Q: What are the two sequences?

A: The target is a carbonic anhydrase from Planctomycetota, possibly a single domain of it: MTFCTAINCLDGRTQEPVVAYLKNHFKVKYVDMITEAGPVQYLADDPSGQIANSILERTELTIVRHNVVNVAIVAHYNCLGNPVCEKTQKRQLTHARDFLKKKFPKQNIQNFWVDSDWQLNIIE

The starting binder is a nanobody, numbered sequentially along its chain: QVQLVESGGGVVQAGGSLRLSCAASGSGYIIYRMAWYRQAPGNVRRLVAAIMLLSGVTNYEDSVRGRFTISRDNAENTVSLQMNSLKPEDTAIYYCNVQKVDKATRDLGESWGQGTQVTVSS

A model of the two together, with the target as the first chain:
């Protein structure tokens, strides 16, 4: 496996930490990055909307083209695009993972939280 | 190397219905998106409806939303466009399109059908 997919915020503070962590965590060379302003809110709270559909289409392309098995959903501390508390963002992550697993049942969907020290944490 | 066979076009009165079908055949490719485009005389070819084959996400041109339904039949490797409440403005040549990945090279590609005429009379 040389690729994984990450659904992550467009916030530049997350980009290098997410890529570095996921390369090591999934043992891959590349991370296909799909960005939005706080994407977890759309997957959780507006899953039939246009932004969620765009995320799904781009995720599907990475799965088909790059044989992606592992898909990460990432939320982070101080997300201006999704300005809700950490507890709410973690609940959104749970809903988002369940939604993506229904759409991509053969893929491993895993949640991550980027904390105030800009380090990734696995969310069960 | 993916061959597309379109069917279901024809002449219909306004308010009527038609169902277009597109069967994809061939090997060596993974098809991930199937779509219908249409082209009226003097106009460019425009997207009508598309469906992603893994996620099932659909997209529709605004003027057909609620009247047309794109669907897939995995058992027959076909995609269909159910067209209801047809209007004279829907008159066009309808083209099936697929987006595909070469299994060996992972190159992206697409294939087009030859087109089928839909004519909606007043």
């Amino acid at each position: 496996m040389t690729f994984c997919t990450a659904i992550n915020c467009l916030d530049g503070r997350t980009q290098e930490p997410v890529v570095a962590y996921l390369k090591n965590h999934f043992k891959v060379k590349y991370v296909d990055m799909i960005t939005e302003a706080g994407p977890v809110q759309y997957l959780a709270d507006d899953p039939s909307g246009q932004i969620a559909n765009s995320i799904l289409e781009r995720t599907e392309l990475t799965i088909v083209r790059h044989n992606v098995v592992n898909v990460a959903i990432v939320a982070h501390y101080n997300c201006l695009g999704n300005p809700v508390c950490e507890k709410t963002q973690k609940r959104q992550l749970t809903h988002a993972r369940d939604f993506l697993k229904k759409k991509f049942p053969k893929q491993n969907i895993q949640n991550f939280w980027v904390d105030s020290d800009w380090q990734l944490n696995i969310i069960e | 190397q993916v061959q597309l066979v379109e069917s279901g076009g024809g002449v219909v009165q306004a308010g009527g219905s038609l169902r277009l079908s597109c069967a994809a055949s061939g090997s060596g490719y993974i098809i991930y998106r199937m779509a219908w485009y249409r082209q009226a005389p003097g106009n460019v070819r425009r997207l009508v409806a598309a469906i992603m084959l893994l996620s099932g996400v659909t997209n529709y041109e605004d003027s057909v939303r609620g009247r047309f339904t794109i669907s897939r039949d995995n058992a027959e490797n076909t995609v269909s466009l159910q067209m209801n409440s047809l209007k004279p403005e829907d008159t066009a040549i309808y083209y099936c399109n697929v987006q595909k990945v070469d299994k060996a090279t992972r190159d992206l590609g697409e294939s087009w059908g030859q087109g089928t005429q839909v004519t909606v009379s007043s």

Q: Where is the site?

A: It is mostly helical, taking in target N53, L56, E57, E60, L61, I63, V64, R65, K103 and the loop residues N67 and F104. Binder CDR2 lies around target E60, while CDR1 and CDR3 meet at target V64. All structures and binding changes here are computed, not measured.

Q: In the binder's CDR2, L54 rests against target E60, I63 and F104, and N59 hydrogen-bonds to target E57. If L54F and N59D were the only differences, would binding remain the same?

A: No, it is predicted to fall sharply. F54 trades target I63 and F104 for V64, and D59 has no stable partner. The ring may fit poorly, and aspartate may repel target E57.

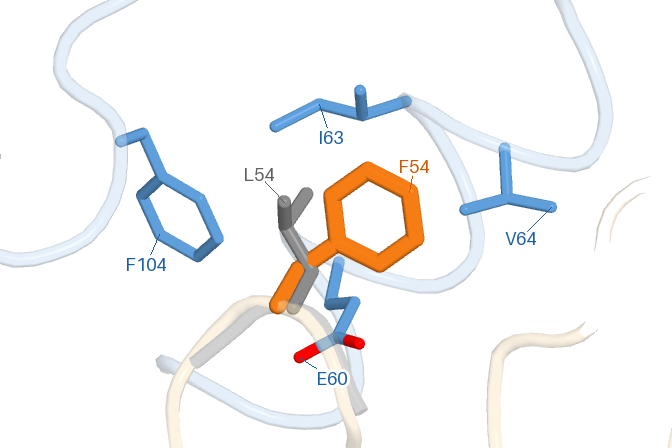
L54F beside target E60, I63, V64 and F104, with the old side chain gray, the new one orange and target residues blue. These views use one predicted model apiece and draw its polar contacts as dashes; some don't hold up in repeat predictions, and the text doesn't count them.

Q: Y32 in CDR1 covers target L61 and V64, and R106 in CDR3 hydrogen-bonds to target V64, R65 and N67. Briefly: Y32H with R106G, and binding?

A: The pair is predicted to impair it. H32 loses target L61, and G106 keeps only a backbone bond to target R65. Both smaller residues probably leave useful surface uncovered.

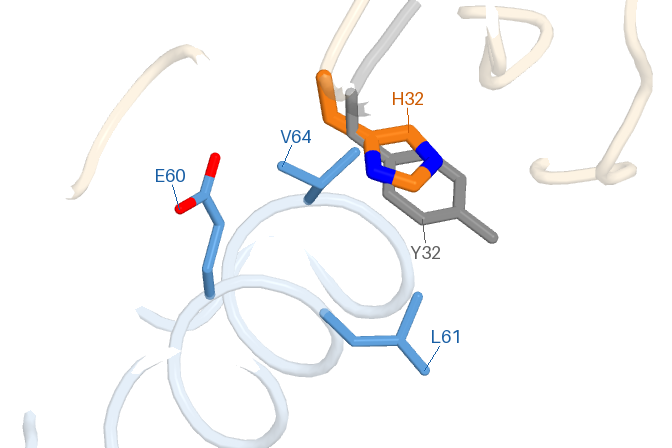
Y32H with target E60, L61 and V64.

Q: Y32 is thus still on target L61 and V64, and M52 in CDR2 touches target E57 and E60. If Y32W and M52T were adopted, would they be worth keeping?

A: Yes, predicted binding improves, and this candidate becomes the incumbent, the design to beat. W32 extends to target E60, and T52 hydrogen-bonds to it. The broader ring, the hydroxyl or both could be responsible.

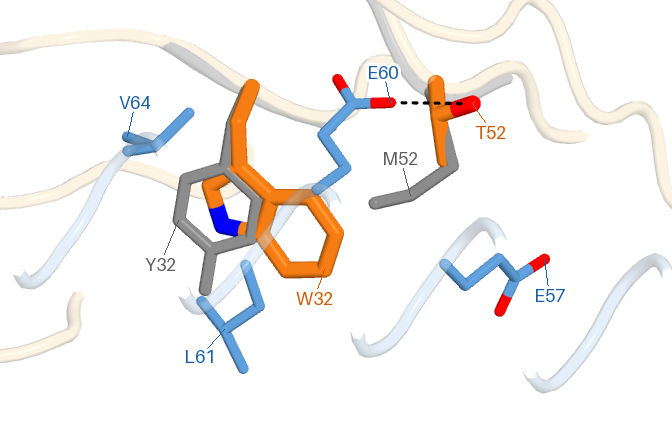
Y32W and M52T with target E57, E60, L61 and V64.

Q: T52 and its CDR2 neighbor S55 both hydrogen-bond to target E60, and S55 also meets target K103 and F104. Would T52V and S55W leave binding unchanged?

A: No, a steep drop is predicted, with no reliable bound arrangement. Valine lacks the hydroxyl, and tryptophan is probably too bulky.

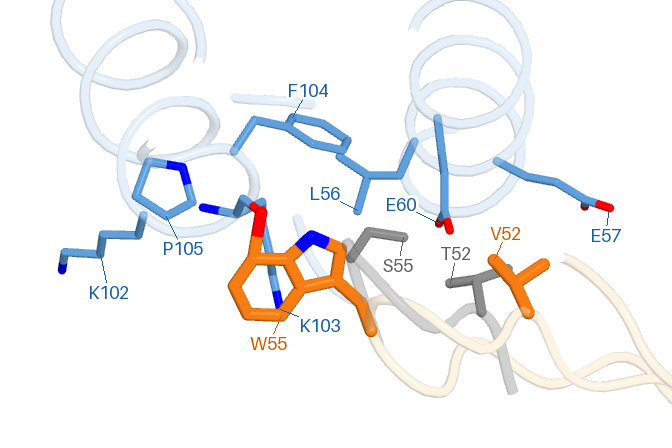
S55W and T52V near target E57, E60, K103 and F104.

Q: I30 in CDR1 and V101 in CDR3 touch target V64, V101 also reaching target R65, while T52 and L54 hold target E60. What do I30H, T52N, L54M and V101A do to binding?

A: They greatly impair it in the prediction, and the binder finds no convincing placement. Weaker nonpolar packing may contribute, but the four effects cannot be separated.

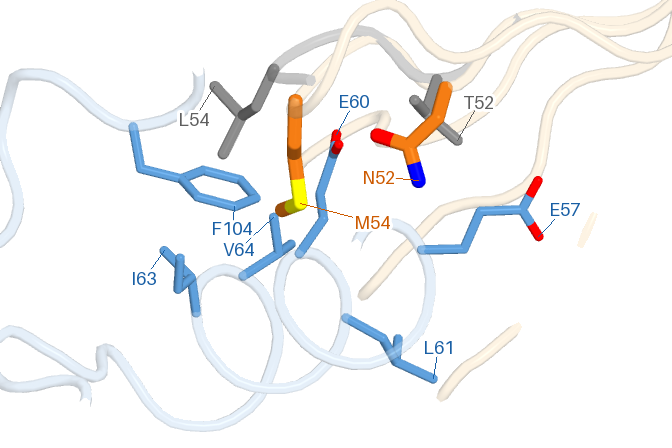
L54M and T52N, laid onto the incumbent's pose, near target E57, E60 and F104.

Q: W32, T52 and S55 all contact target E60, and L108 in CDR3 leans on target R65. Would W32F, T52N, S55Y and L108D be worth keeping?

A: No, predicted binding declines heavily, and how the binder sits is uncertain. Crowding by tyrosine at 55 is one plausible cause among several.

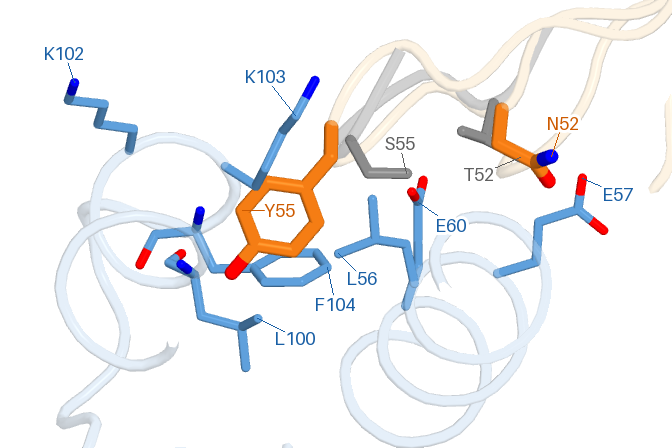
S55Y and T52N, laid onto the incumbent's pose, near target E60, K103 and F104.

Q: V57 in CDR2 touches target N53, L56 and E57, while Q99 in CDR3 has no lasting contact. With only V57A and Q99R, would binding stay the same?

A: No, it is predicted to increase, and both mutations enter the incumbent. A57 keeps target N53 and L56, and R99 grazes target E57. Binder R33 gains a salt bridge to target E57, and binder T58 a backbone bond to target N53. Alanine may let the loop settle closer, and added positive charge may suit the glutamate.

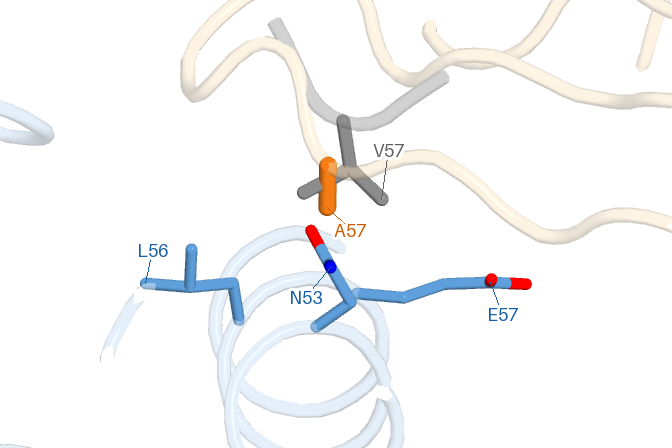
V57A with target N53, L56 and E57.

Q: S55 nestles among target L56, E60, K103 and F104, and R106 bonds to target V64 and R65. Briefly: S55Q with R106D?

A: Predicted binding suffers badly, with no dependable pose. Glutamine may overfill the space at 55, though the charge reversal at 106 could also matter.

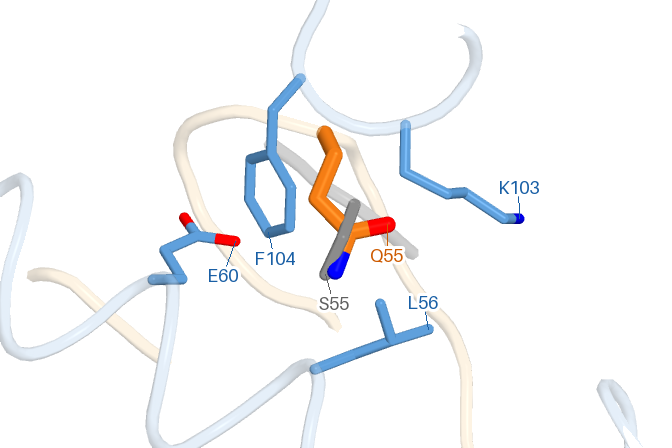
S55Q with target L56, E60, K103 and F104.

Q: S55 hydrogen-bonds to target E60 and K103, and the backbone of T58 in CDR2 to target N53. Would S55T and T58P be worth adopting?

A: No, a large decline is predicted. T55 loses the side-chain bond to target E60 and the backbone bond to target K103, while P58 keeps its bond. Branching at 55 or proline's rigidity may distort the loop.

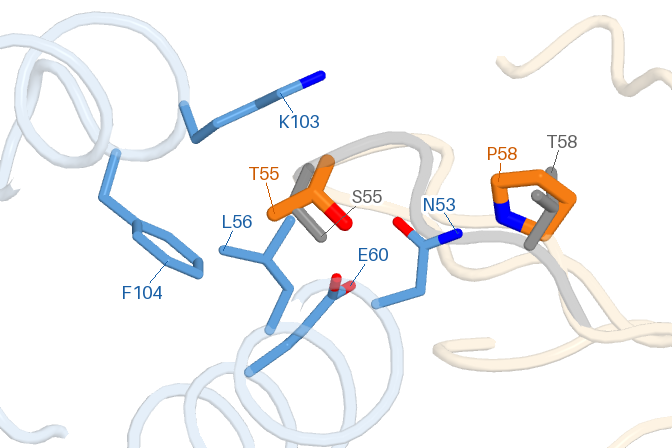
S55T and T58P with target N53, E60, K103 and F104.

Q: L54 and S55 both lie against target F104 and bond to target E60, whereas K100 and E110 in CDR3 make no regular contact. Would L54I, S55A, K100P and E110Q leave binding as it is?

A: No, it is predicted to rise, and all four carry forward. I54 keeps leucine's contacts, and A55 keeps the packing and backbone bonds, so serine's hydroxyl appears dispensable. P100 and Q110 stay off the target. The contacts do not clearly explain the gain.

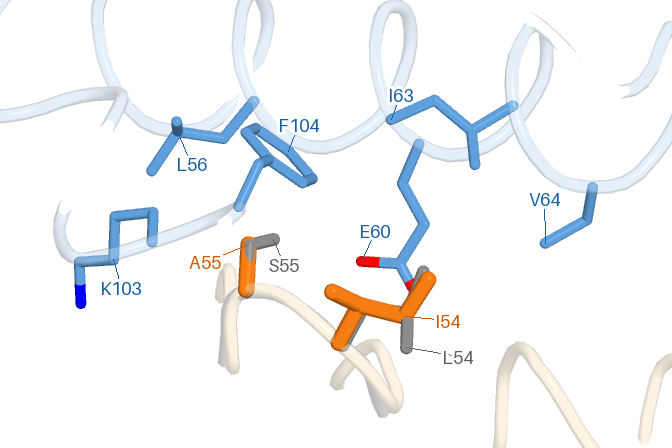
S55A and L54I with target L56, E60, K103 and F104.

Q: L53 in CDR2 bonds through its backbone to target E60, and R106 now engages target V64 and N67. How do L53G and R106D affect binding?

A: They are predicted to impair it. G53 keeps its bond, but D106 exchanges both partners for a backbone bond to target R65. Aspartate probably lacks the reach, and glycine may loosen CDR2.

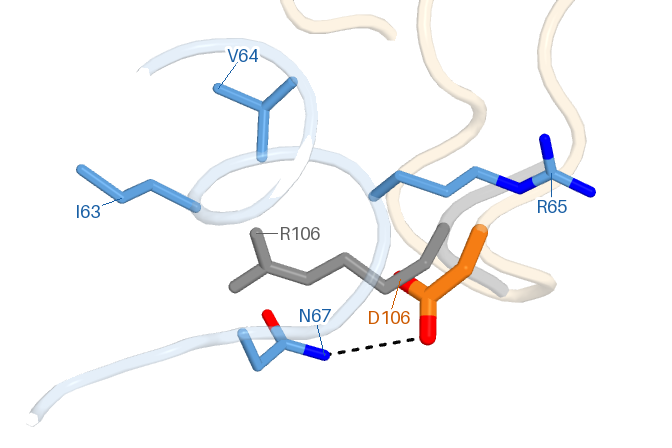
R106D with target V64, R65 and N67.

Q: A57 touches target N53, L56 and E57, and L108 touches target R65. Would A57L and L108Q be worth keeping?

A: No, predicted binding declines steeply. L57 keeps those partners, but binder A55 loses target L56 and its bond to target K103. Q108 only brushes target L61 and R65. Leucine may wedge CDR2 outward.

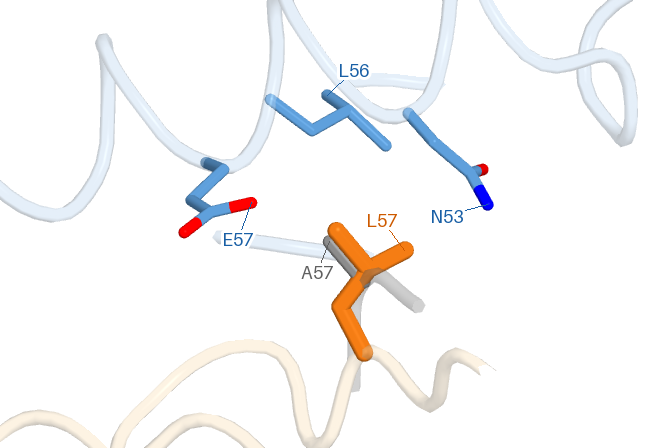
A57L with target N53, L56 and E57.

Q: From those same contacts, would A57L with L108I leave binding unchanged?

A: No, it is predicted to decrease greatly. I108 rests on target L61 and R65, yet binder A55 suffers the same losses and binder T58 releases target N53. The repetition implicates L57, without isolating it.

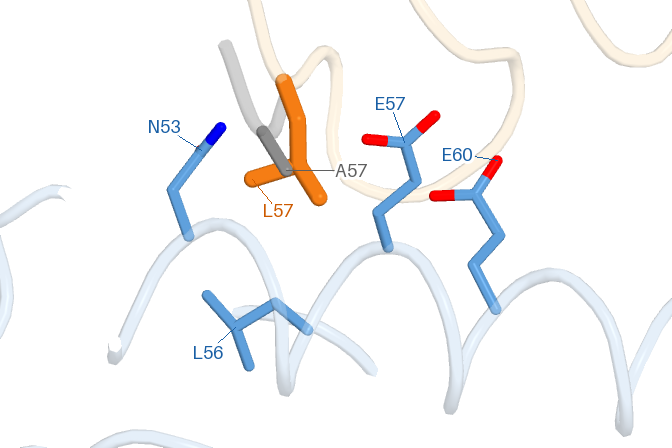
A57L with target N53, L56, E57 and E60.

Q: W32 spans target E57, E60, L61 and V64, A55 sits by target K103, R106 holds target V64 and N67, and neighboring D107 has no steady partner. Briefly: W32Y, A55S, R106E and D107G?

A: They strongly impair predicted binding. S55 regains its side-chain bond to target E60 and Y32 bonds to target E57's backbone, but Y32 loses target V64 and E106 shifts to target R65. The new bonds apparently cannot offset the lost contacts.

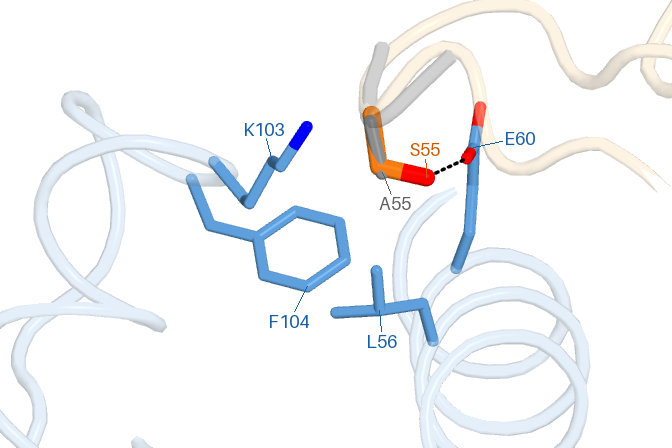
A55S with target L56, E60, K103 and F104.

Q: A55 packs against target L56, K103 and F104, with R106 still at target V64 and N67. Would A55F and R106N be worth adopting?

A: No, predicted binding falls a long way, and no trustworthy pose emerges. This again suggests little room at 55, although arginine is lost too.

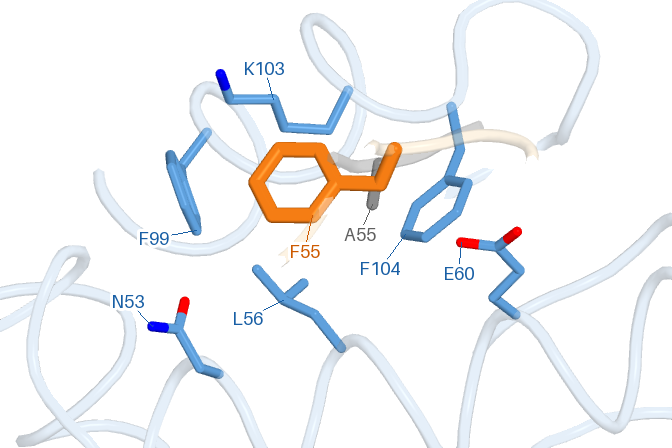
A55F with target L56, E60, K103 and F104.

Q: I54 touches target E60 and F104, A57 and T58 meet target N53, and L108 meets target R65. With I54E, A57H, T58L and L108I, would binding hold steady?

A: No, a large decrease is predicted. H57 hydrogen-bonds to target N53 and I108 keeps target R65, but E54 loses target F104, L58 disengages and binder A55 again loses target L56 and its K103 bond. Charge repulsion from target E60 and bulk at 57 are likely contributors.

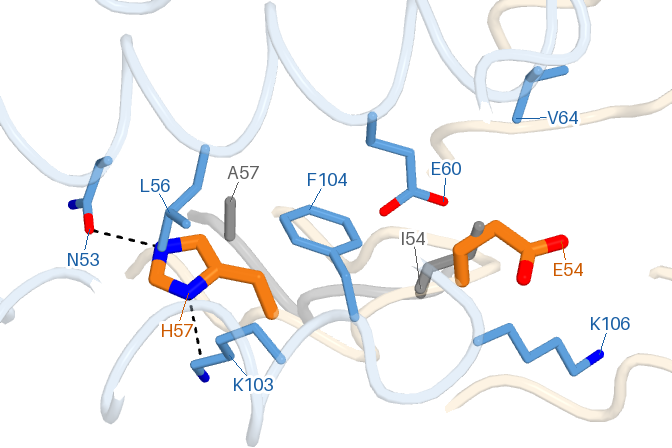
I54E and A57H with target N53, L56, E60 and F104.

Q: Which design comes out best?

A: The one carrying Y32W, M52T, L54I, S55A, V57A, Q99R, K100P and E110Q has a confidently modelled interface and far better predicted binding than the start: QVQLVESGGGVVQAGGSLRLSCAASGSGYIIWRMAWYRQAPGNVRRLVAAITLIAGATNYEDSVRGRFTISRDNAENTVSLQMNSLKPEDTAIYYCNVRPVDKATRDLGQSWGQGTQVTVSS

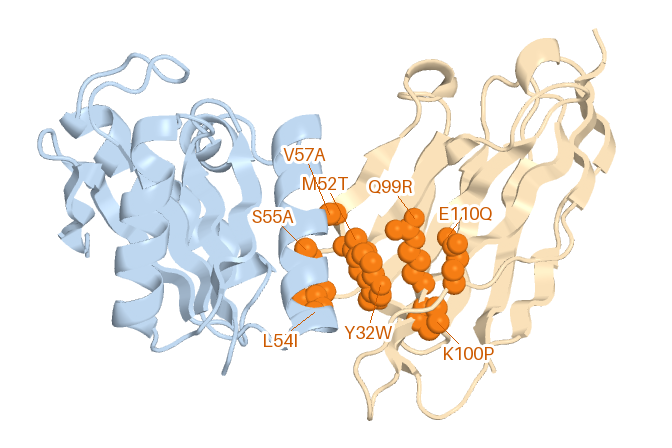
The final complex, target pale blue and binder pale orange, with side chains that differ from the start as orange spheres.

Q: What does this target want from a binder?

A: The predictions favor a compact CDR2, with the backbone of binder residues 53 to 55 and the T52 hydroxyl bonding to target E60. They favor an aliphatic residue at 54 against target F104, and small ones at 55 and 57 beside target L56. Around that loop, they favor W32 across target L61 and V64, R33 paired with target E57, R106 reaching target V64 and N67, and L108 on target R65.

They disfavor bulk at 55 or 57, acidic residues near the target's glutamates, and replacing R106. Because every candidate combines mutations, each single-position preference remains an inference.